Scientist: The target is a putative pre-16S rRNA nuclease from Fibrobacterota: MKYLCIDFGERRVGLAVGDSELRFAFPRETIDRQIQDLWSRLAEIVTNEKIDSFVVGMPFHPDGRKDGKNIVVEAFIEELKEHFPEKSIFTQDESYSSVQALQQTSYMSRKKKKDKGIVDRAAAAIILQNWLDGNI

The starting nanobody, numbered sequentially along its chain, is: EVQLVESGGGLVQPGGSLTLSCAASGSTFSKLQMAWYRQAPGKKRELVAGINIPGIPRYMDSVKGRFTISRDNAKNSVYLQMNSLRAEDTAVYYCAAFDLTPDSLSTYWGQGTLVTVSS

Structure prediction before any mutation:
């Protein structure tokens, strides 16, 4: 089965793909909503990559409180259900995925580091890898 | 195009150790994510261990603490050190390489090396 992981942000949306047979998550793309339509691009990726299910990162707070980010991600999940009603949507609690992504991308050249989306799609890959390891 | 050649398989007793090697050619090895898979007779191929471009390893639960994956970018090689081998580790072991670009994923497979764990 093929999974698309979404690290949702209001401006930049980090994407990763994974396969239950490969059990490995790969950074795929970052959608900048100021440049392109999120839903049109998601529909293309879902078709081209033959995605079966979604995994959405959900911010985890150690004290158990919800903040504005949780509310935004929950609203996104409802929109995702509307656009893809036949696909399963899973959530993965995450913390520090952006910090882990920065550490894993620190080896990159200065040209690559100017791509503001690299960290976002690396974070999506970390989220998806954790989900695959815990659920497959 | 990437070409992968596994070596180091063989017959070993339970509790023994074995080191698998995989030599890569035909692409820039330091830009490849690498993994080992295995396929036992009559079963699906399964992930054993992976190692990303920065060199961070990841292991399936069945091999954690017993197997170690490593890479040597200077020798274009990835290794699997297998310790405390068990009968259920008997399989053909495949090296895999993943060439990650923003628009596509290319997956390359070796031909495999047989590991037999038997009394």
């Amino acid at each position: 089965m093929k999974y698309l992981c979404i690290d949702f942000g209001e401006r930049r949306v980090g994407l990763a793909v994974g396969d239950s047979e490969l059990r490995f998550a790969f950074p795929r793309e970052t959608i900048d909503r100021q440049i392109q339509d999120l839903w049109s691009r998601l529909a293309e990726i879902v078709t081209n990559e033959k995605i079966d299910s979604f995994v959405v990162g959900m911010p985890f707070h150690p004290d158990g409180r919800k903040d504005g980010k949780n509310i935004v991600v929950e609203a996104f999940i409802e929109e995702l259900k509307e656009h893809f009603p036949e696909k399963s949507i899973f959530t993965q609690d995450e913390s520090y995925s952006s910090v882990q992504a920065l550490q894993q991308t620190s080896y990159m050249s200065r040209k690559k580091k100017k791509d503001k989306g690299i960290v976002d799609r690396a974070a999506a890959a970390i989220i998806l890898q954790n989900w695959l390891d815990g659920n497959i | 195009e990437v070409q992968l050649v596994e070596s180091g398989g063989g017959l070993v007793q339970p509790g023994g150790s074995l080191t698998l090697s995989c030599a890569a050619s035909g692409s820039t090895f330091s830009k490849l994510q690498m993994a080992w898979y295995r396929q036992a007779p009559g079963k699906k191929r399964e992930l054993v261990a992976g190692i990303n471009i920065p060199g961070i390893p990841r292991y399936m639960d069945s091999v954690k603490g017993r197997f170690t994956i490593s890479r040597d970018n200077a020798k274009n090689s990835v290794y699997l050190q297998m310790n405390s081998l068990r009968a259920e580790d008997t399989a053909v072991y495949y090296c895999a390489a993943f060439d990650l670009t923003p628009d596509s994923l290319s997956t390359y497979w070796g031909q495999g090396t047989l590991v037999t764990v038997s009394s």

Colleague: Nothing here is measured in an assay; the structures and the effects on binding are all computed.

Scientist: Judge the F98I mutant: does binding to the target drop?

Colleague: Yes, predicted binding drops sharply. F98, in the binder's CDR3, rests against target L22 and F26, and the mutant has no reliable placement. Isoleucine probably cannot cover that hydrophobic patch as the ring does.

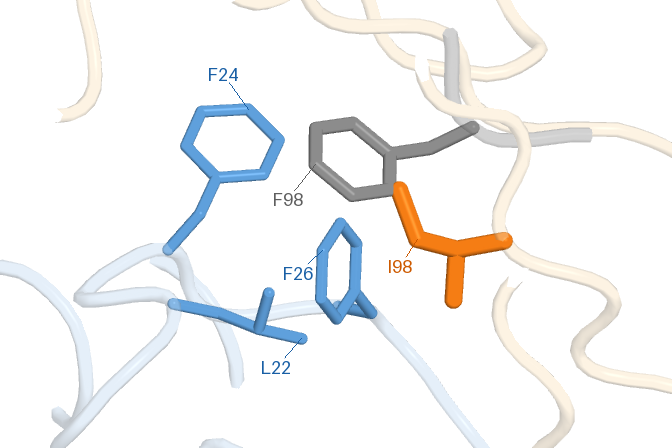
F98I near target L22, F24 and F26, with the old side chain gray, the new one orange and target residues blue. Only one of the repeated predictions is pictured each time, with dashes for its possible hydrogen bonds; the text goes by what most predictions agree on, which may be fewer bonds.

Scientist: Does R58Y do anything to binding at all?

Colleague: Yes, it is predicted to weaken it greatly. R58 in CDR2 lies against target Q129 and forms a salt bridge with target D133. Tyrosine removes the charge, which this parent may depend on, and no clear pose emerges.

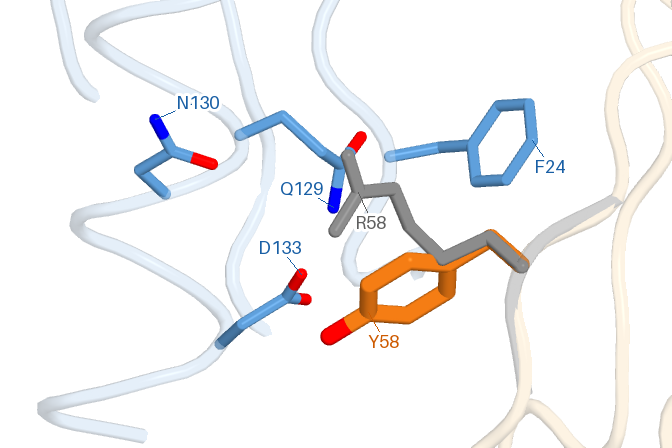
R58Y laid onto the parent's pose, near target Q129 and D133.

Scientist: Is complex formation favoured or disfavoured by L105F?

Colleague: Disfavoured, in the predictions. L105 in CDR3 touches target F26. Phenylalanine is also hydrophobic but may be too bulky here, though the mutant's pose is too uncertain to tell.

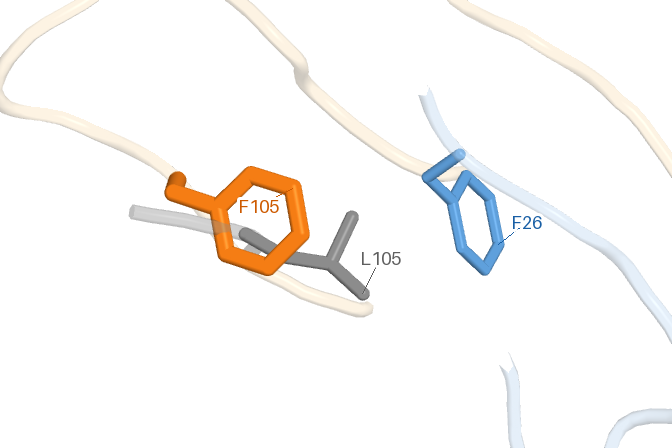
L105F laid onto the parent's pose, beside target F26.

Scientist: Does R58K disrupt association with the target?

Colleague: No, modelled association improves, and this mutant becomes the parent. Lysine keeps the salt bridge to target D133 and leans on target F24 in place of Q129. Binder Q33 and I56 ease away from target F24 and Q104, respectively, so the contacts only partly explain the gain.

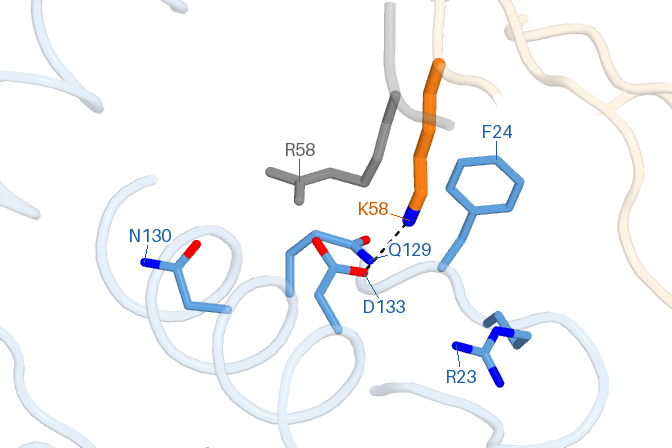
R58K among target F24, Q129 and D133.

Scientist: Is the L105N version a better binder than the parent?

Colleague: No, it is predicted to be far poorer, with no dependable pose. A polar amide replaces the leucine against target F26, and an aromatic ring likely offers little compensation for the water that asparagine must shed.

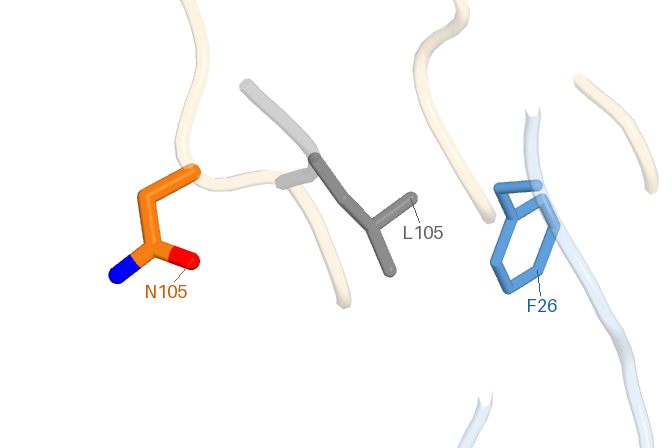
L105N overlaid on the parent's pose, beside target F26.

Scientist: Would Q33K, K58G and L105V together disrupt binding?

Colleague: Yes, computed binding is badly disrupted. Glycine removes the bridge to target D133, valine shortens the side chain meeting target F26, and lysine puts a charge where CDR1's Q33 grazes target F24 and F26. The mutant cannot be placed reliably, and no single mutation can take the blame.

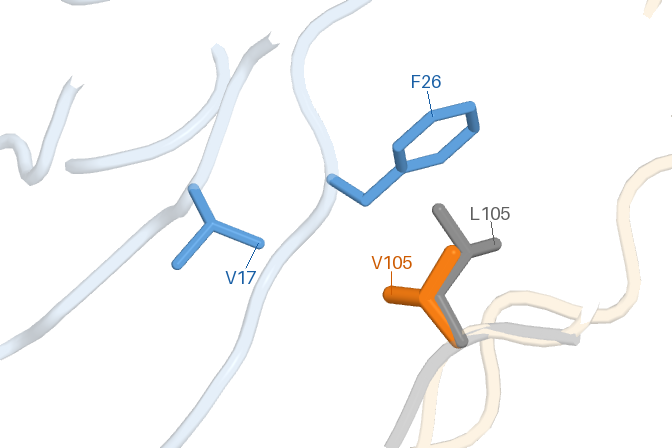
L105V overlaid on the parent's pose, near target V17 and F26.

Scientist: Judge K58F: does binding drop?

Colleague: Yes, it is expected to drop steeply, and the pose is unresolved. A ring could in principle pack against target F24, as the lysine does, but it offers target D133 neither a charge nor a hydrogen bond.

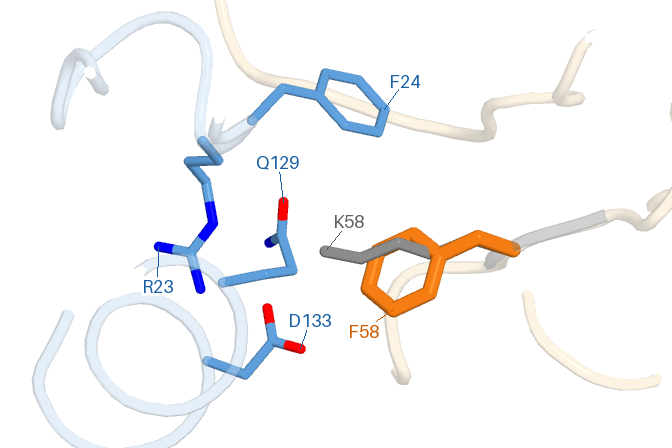
K58F laid onto the parent's pose, near target F24, Q129 and D133.

Scientist: Does Q33S do anything to binding?

Colleague: Yes, it greatly weakens predicted binding and leaves no trustworthy pose. Binder Q33 only brushes target F24 and F26, so the contacts do not explain so large a loss.

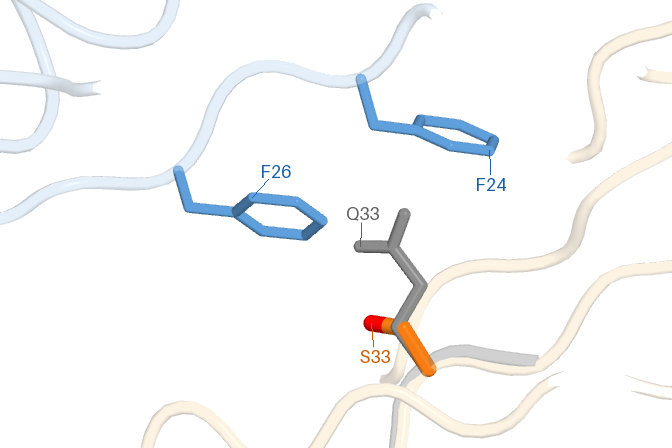
Q33S overlaid on the parent's pose, beside target F24 and F26.

Scientist: Does A35Y favour or disfavour complex formation?

Colleague: It strongly disfavours the modelled complex. A35 in CDR1 already reaches target F24 with just a methyl group, so tyrosine probably lacks room. There is no settled pose to confirm that.

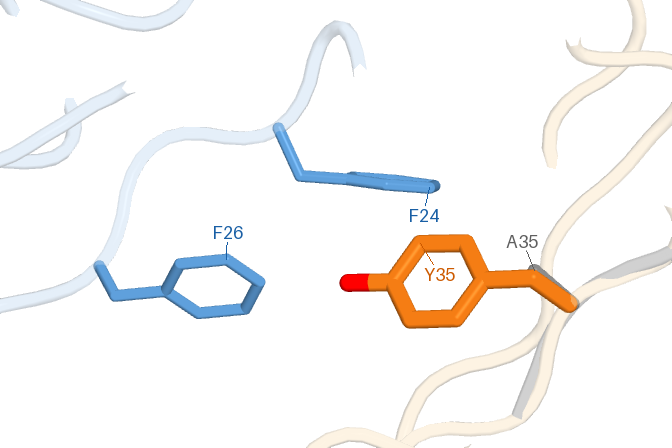
A35Y laid onto the parent's pose, near target F24 and F26.

Scientist: Do Q33V, F98Y and T107E disrupt association?

Colleague: Yes, severely, according to the predictions. In the parent, F98 sits against target F24 and F26, Q33 skims the same pair, and CDR3's T107 just reaches target L22. Adding a hydroxyl and a charge near this greasy patch may be costly, but the pose is uncertain and the effects cannot be separated.

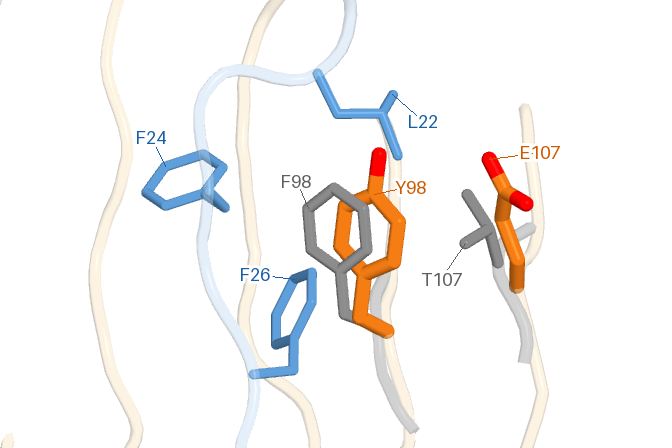
F98Y and T107E overlaid on the parent's pose, near target L22, F24 and F26.

Scientist: Is the mutant with Q33S and P54Y a better binder than the parent?

Colleague: Yes, it is predicted to be better, and both mutations carry forward. P54 in CDR2 touches only target Y107. Tyrosine reaches target P27, M108, I118, R121 and A122, and hydrogen bonds to R121 and, through backbone, to Y107. Binder S33 meets target F26, binder N52 and I53 gain target P27, and binder I56 regains target Q104, while binder A35 loses target F24. Since Q33S alone does badly on the same parent, the tyrosine probably drives the gain by anchoring CDR2.

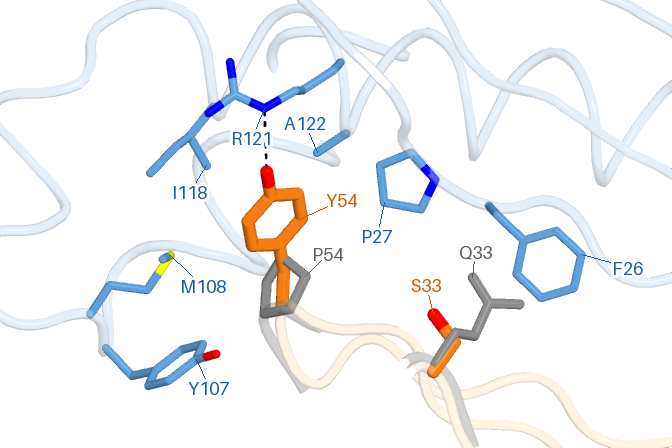
P54Y and Q33S, with the old binder laid onto the new pose, near target F26, P27, Y107, M108 and R121.

Scientist: Would Y54V with K58Y disrupt binding?

Colleague: No, predicted binding looks about the same, and the parent stays. Valine keeps only target P27 and I118, while Y58 lies against target F24, Q129 and D133, replacing the salt bridge with a hydrogen bond. Binder I56 gains target A122, and binder I53 loses target P27. The mutations may offset each other, and in this setting a charge at 58 appears dispensable.

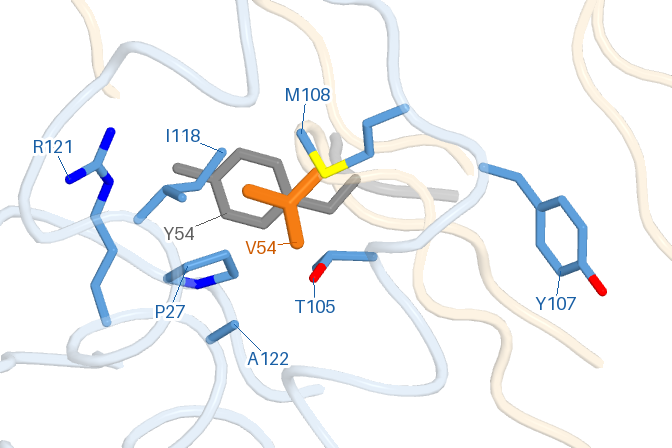
Y54V among target P27, M108, I118 and R121.

Scientist: Judge I51F, N52Y and Y54W together: does binding drop?

Colleague: Yes, computed binding drops. Tryptophan contacts target Q104, T105, M108, I118 and A122 but lacks the hydrogen bonds to Y107 and R121. Nearby in CDR2, residue 52 trades target P27 for F24, which residue 51 still hardly reaches. Binder L100 also loses target V17. The missing hydrogen bonds are a plausible cause, though no mutation is isolated.

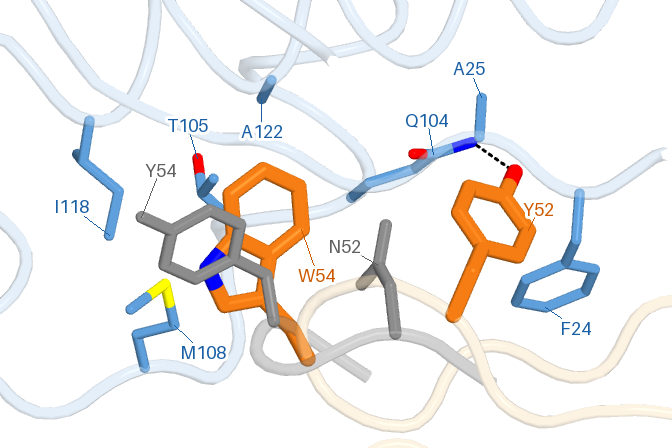
Y54W and N52Y near target F24, Q104, M108 and I118.

Scientist: Does P57I do anything to binding at all?

Colleague: Yes, it strengthens predicted binding and joins the parent. Neither residue at this CDR2 position holds a steady contact with the target. Binder K58 gains packing against target D133, and binder Y54 loses target A122. Removing proline may let the loop adjust, but the contacts give no clear explanation.

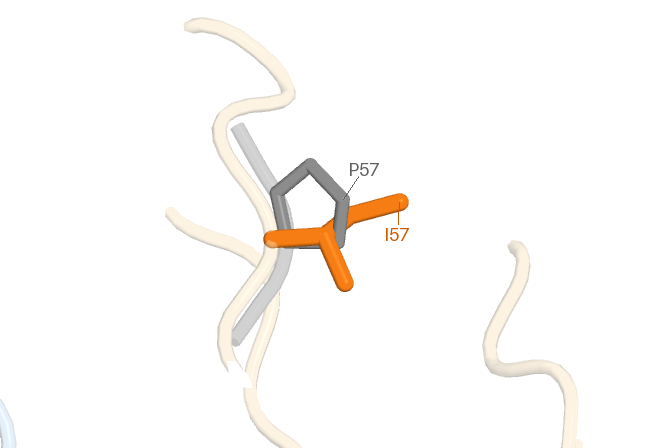
P57I, with no target residue close enough to be drawn.

Scientist: Is complex formation favoured or disfavoured by G50L?

Colleague: Strongly disfavoured, as modelled. G50 in CDR2 scarcely touches target F24, and leucine presses against it. Yet binder N52 loses target P27, Y54 loses its backbone hydrogen bond to target Y107, and K58 loses its packing against target D133. The added bulk seems to wedge the loop away.

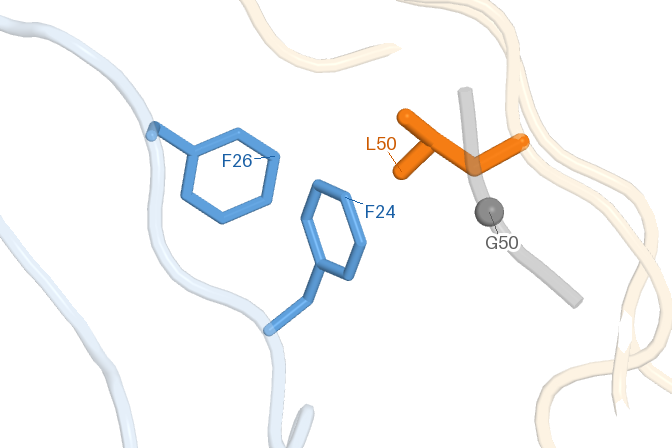
G50L beside target F24 and F26.

Scientist: Do L100F, D103N and S104G disrupt association?

Colleague: No, they are predicted to promote it, and all three are kept. In CDR3, L100 contacts target V17 and R28, and phenylalanine adds target F26 and E49. Residue 103 loosens from target N48, residue 104 still only grazes target N48 and E49, and binder F98 loses target F24. The ring's wider reach may help, but the gain belongs to the set.

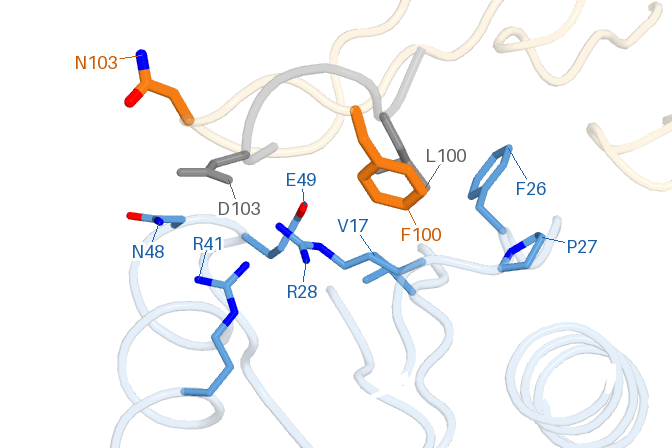
L100F and D103N near target V17, F26, R28, N48 and E49.

Scientist: Which design is best overall?

Colleague: That mutant, predicted to bind far better than the start and modelled with a confident interface. It carries Q33S, P54Y, P57I, R58K, L100F, D103N and S104G: EVQLVESGGGLVQPGGSLTLSCAASGSTFSKLSMAWYRQAPGKKRELVAGINIYGIIKYMDSVKGRFTISRDNAKNSVYLQMNSLRAEDTAVYYCAAFDFTPNGLSTYWGQGTLVTVSS

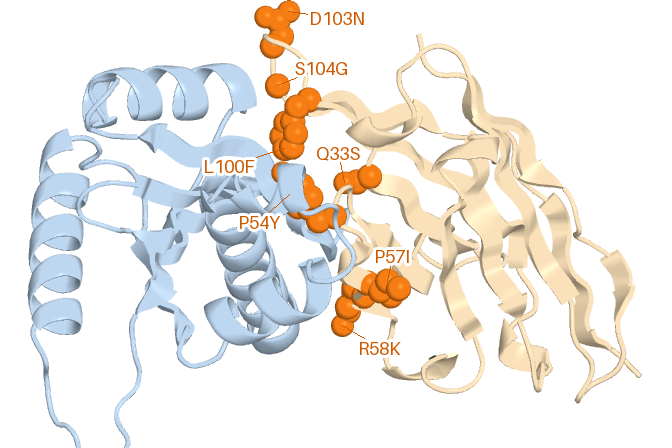
The whole final complex, with the target pale blue, the binder pale orange and side chains that differ from the start as orange spheres.

Scientist: So what does this target want from a binder?

Colleague: The predictions favour hydrophobic cover over target L22, F24 and F26, supplied by binder F98, F100 and L105 with framework Y37, L47 and W109. They favour tyrosine at binder 54, where it can both pack among target P27, M108 and I118 and hydrogen bond to R121. At binder 58 they favour lysine as a partner for target D133; tyrosine is tolerated only in a later parent, alongside Y54V.

They argue against bulk at binder 35 and 50, isoleucine at 98, phenylalanine at 58, and exchanging leucine 105 for a ring or an amide. Serine at 33 is favoured only in company with P54Y, so a mutation is best judged in the parent that will carry it.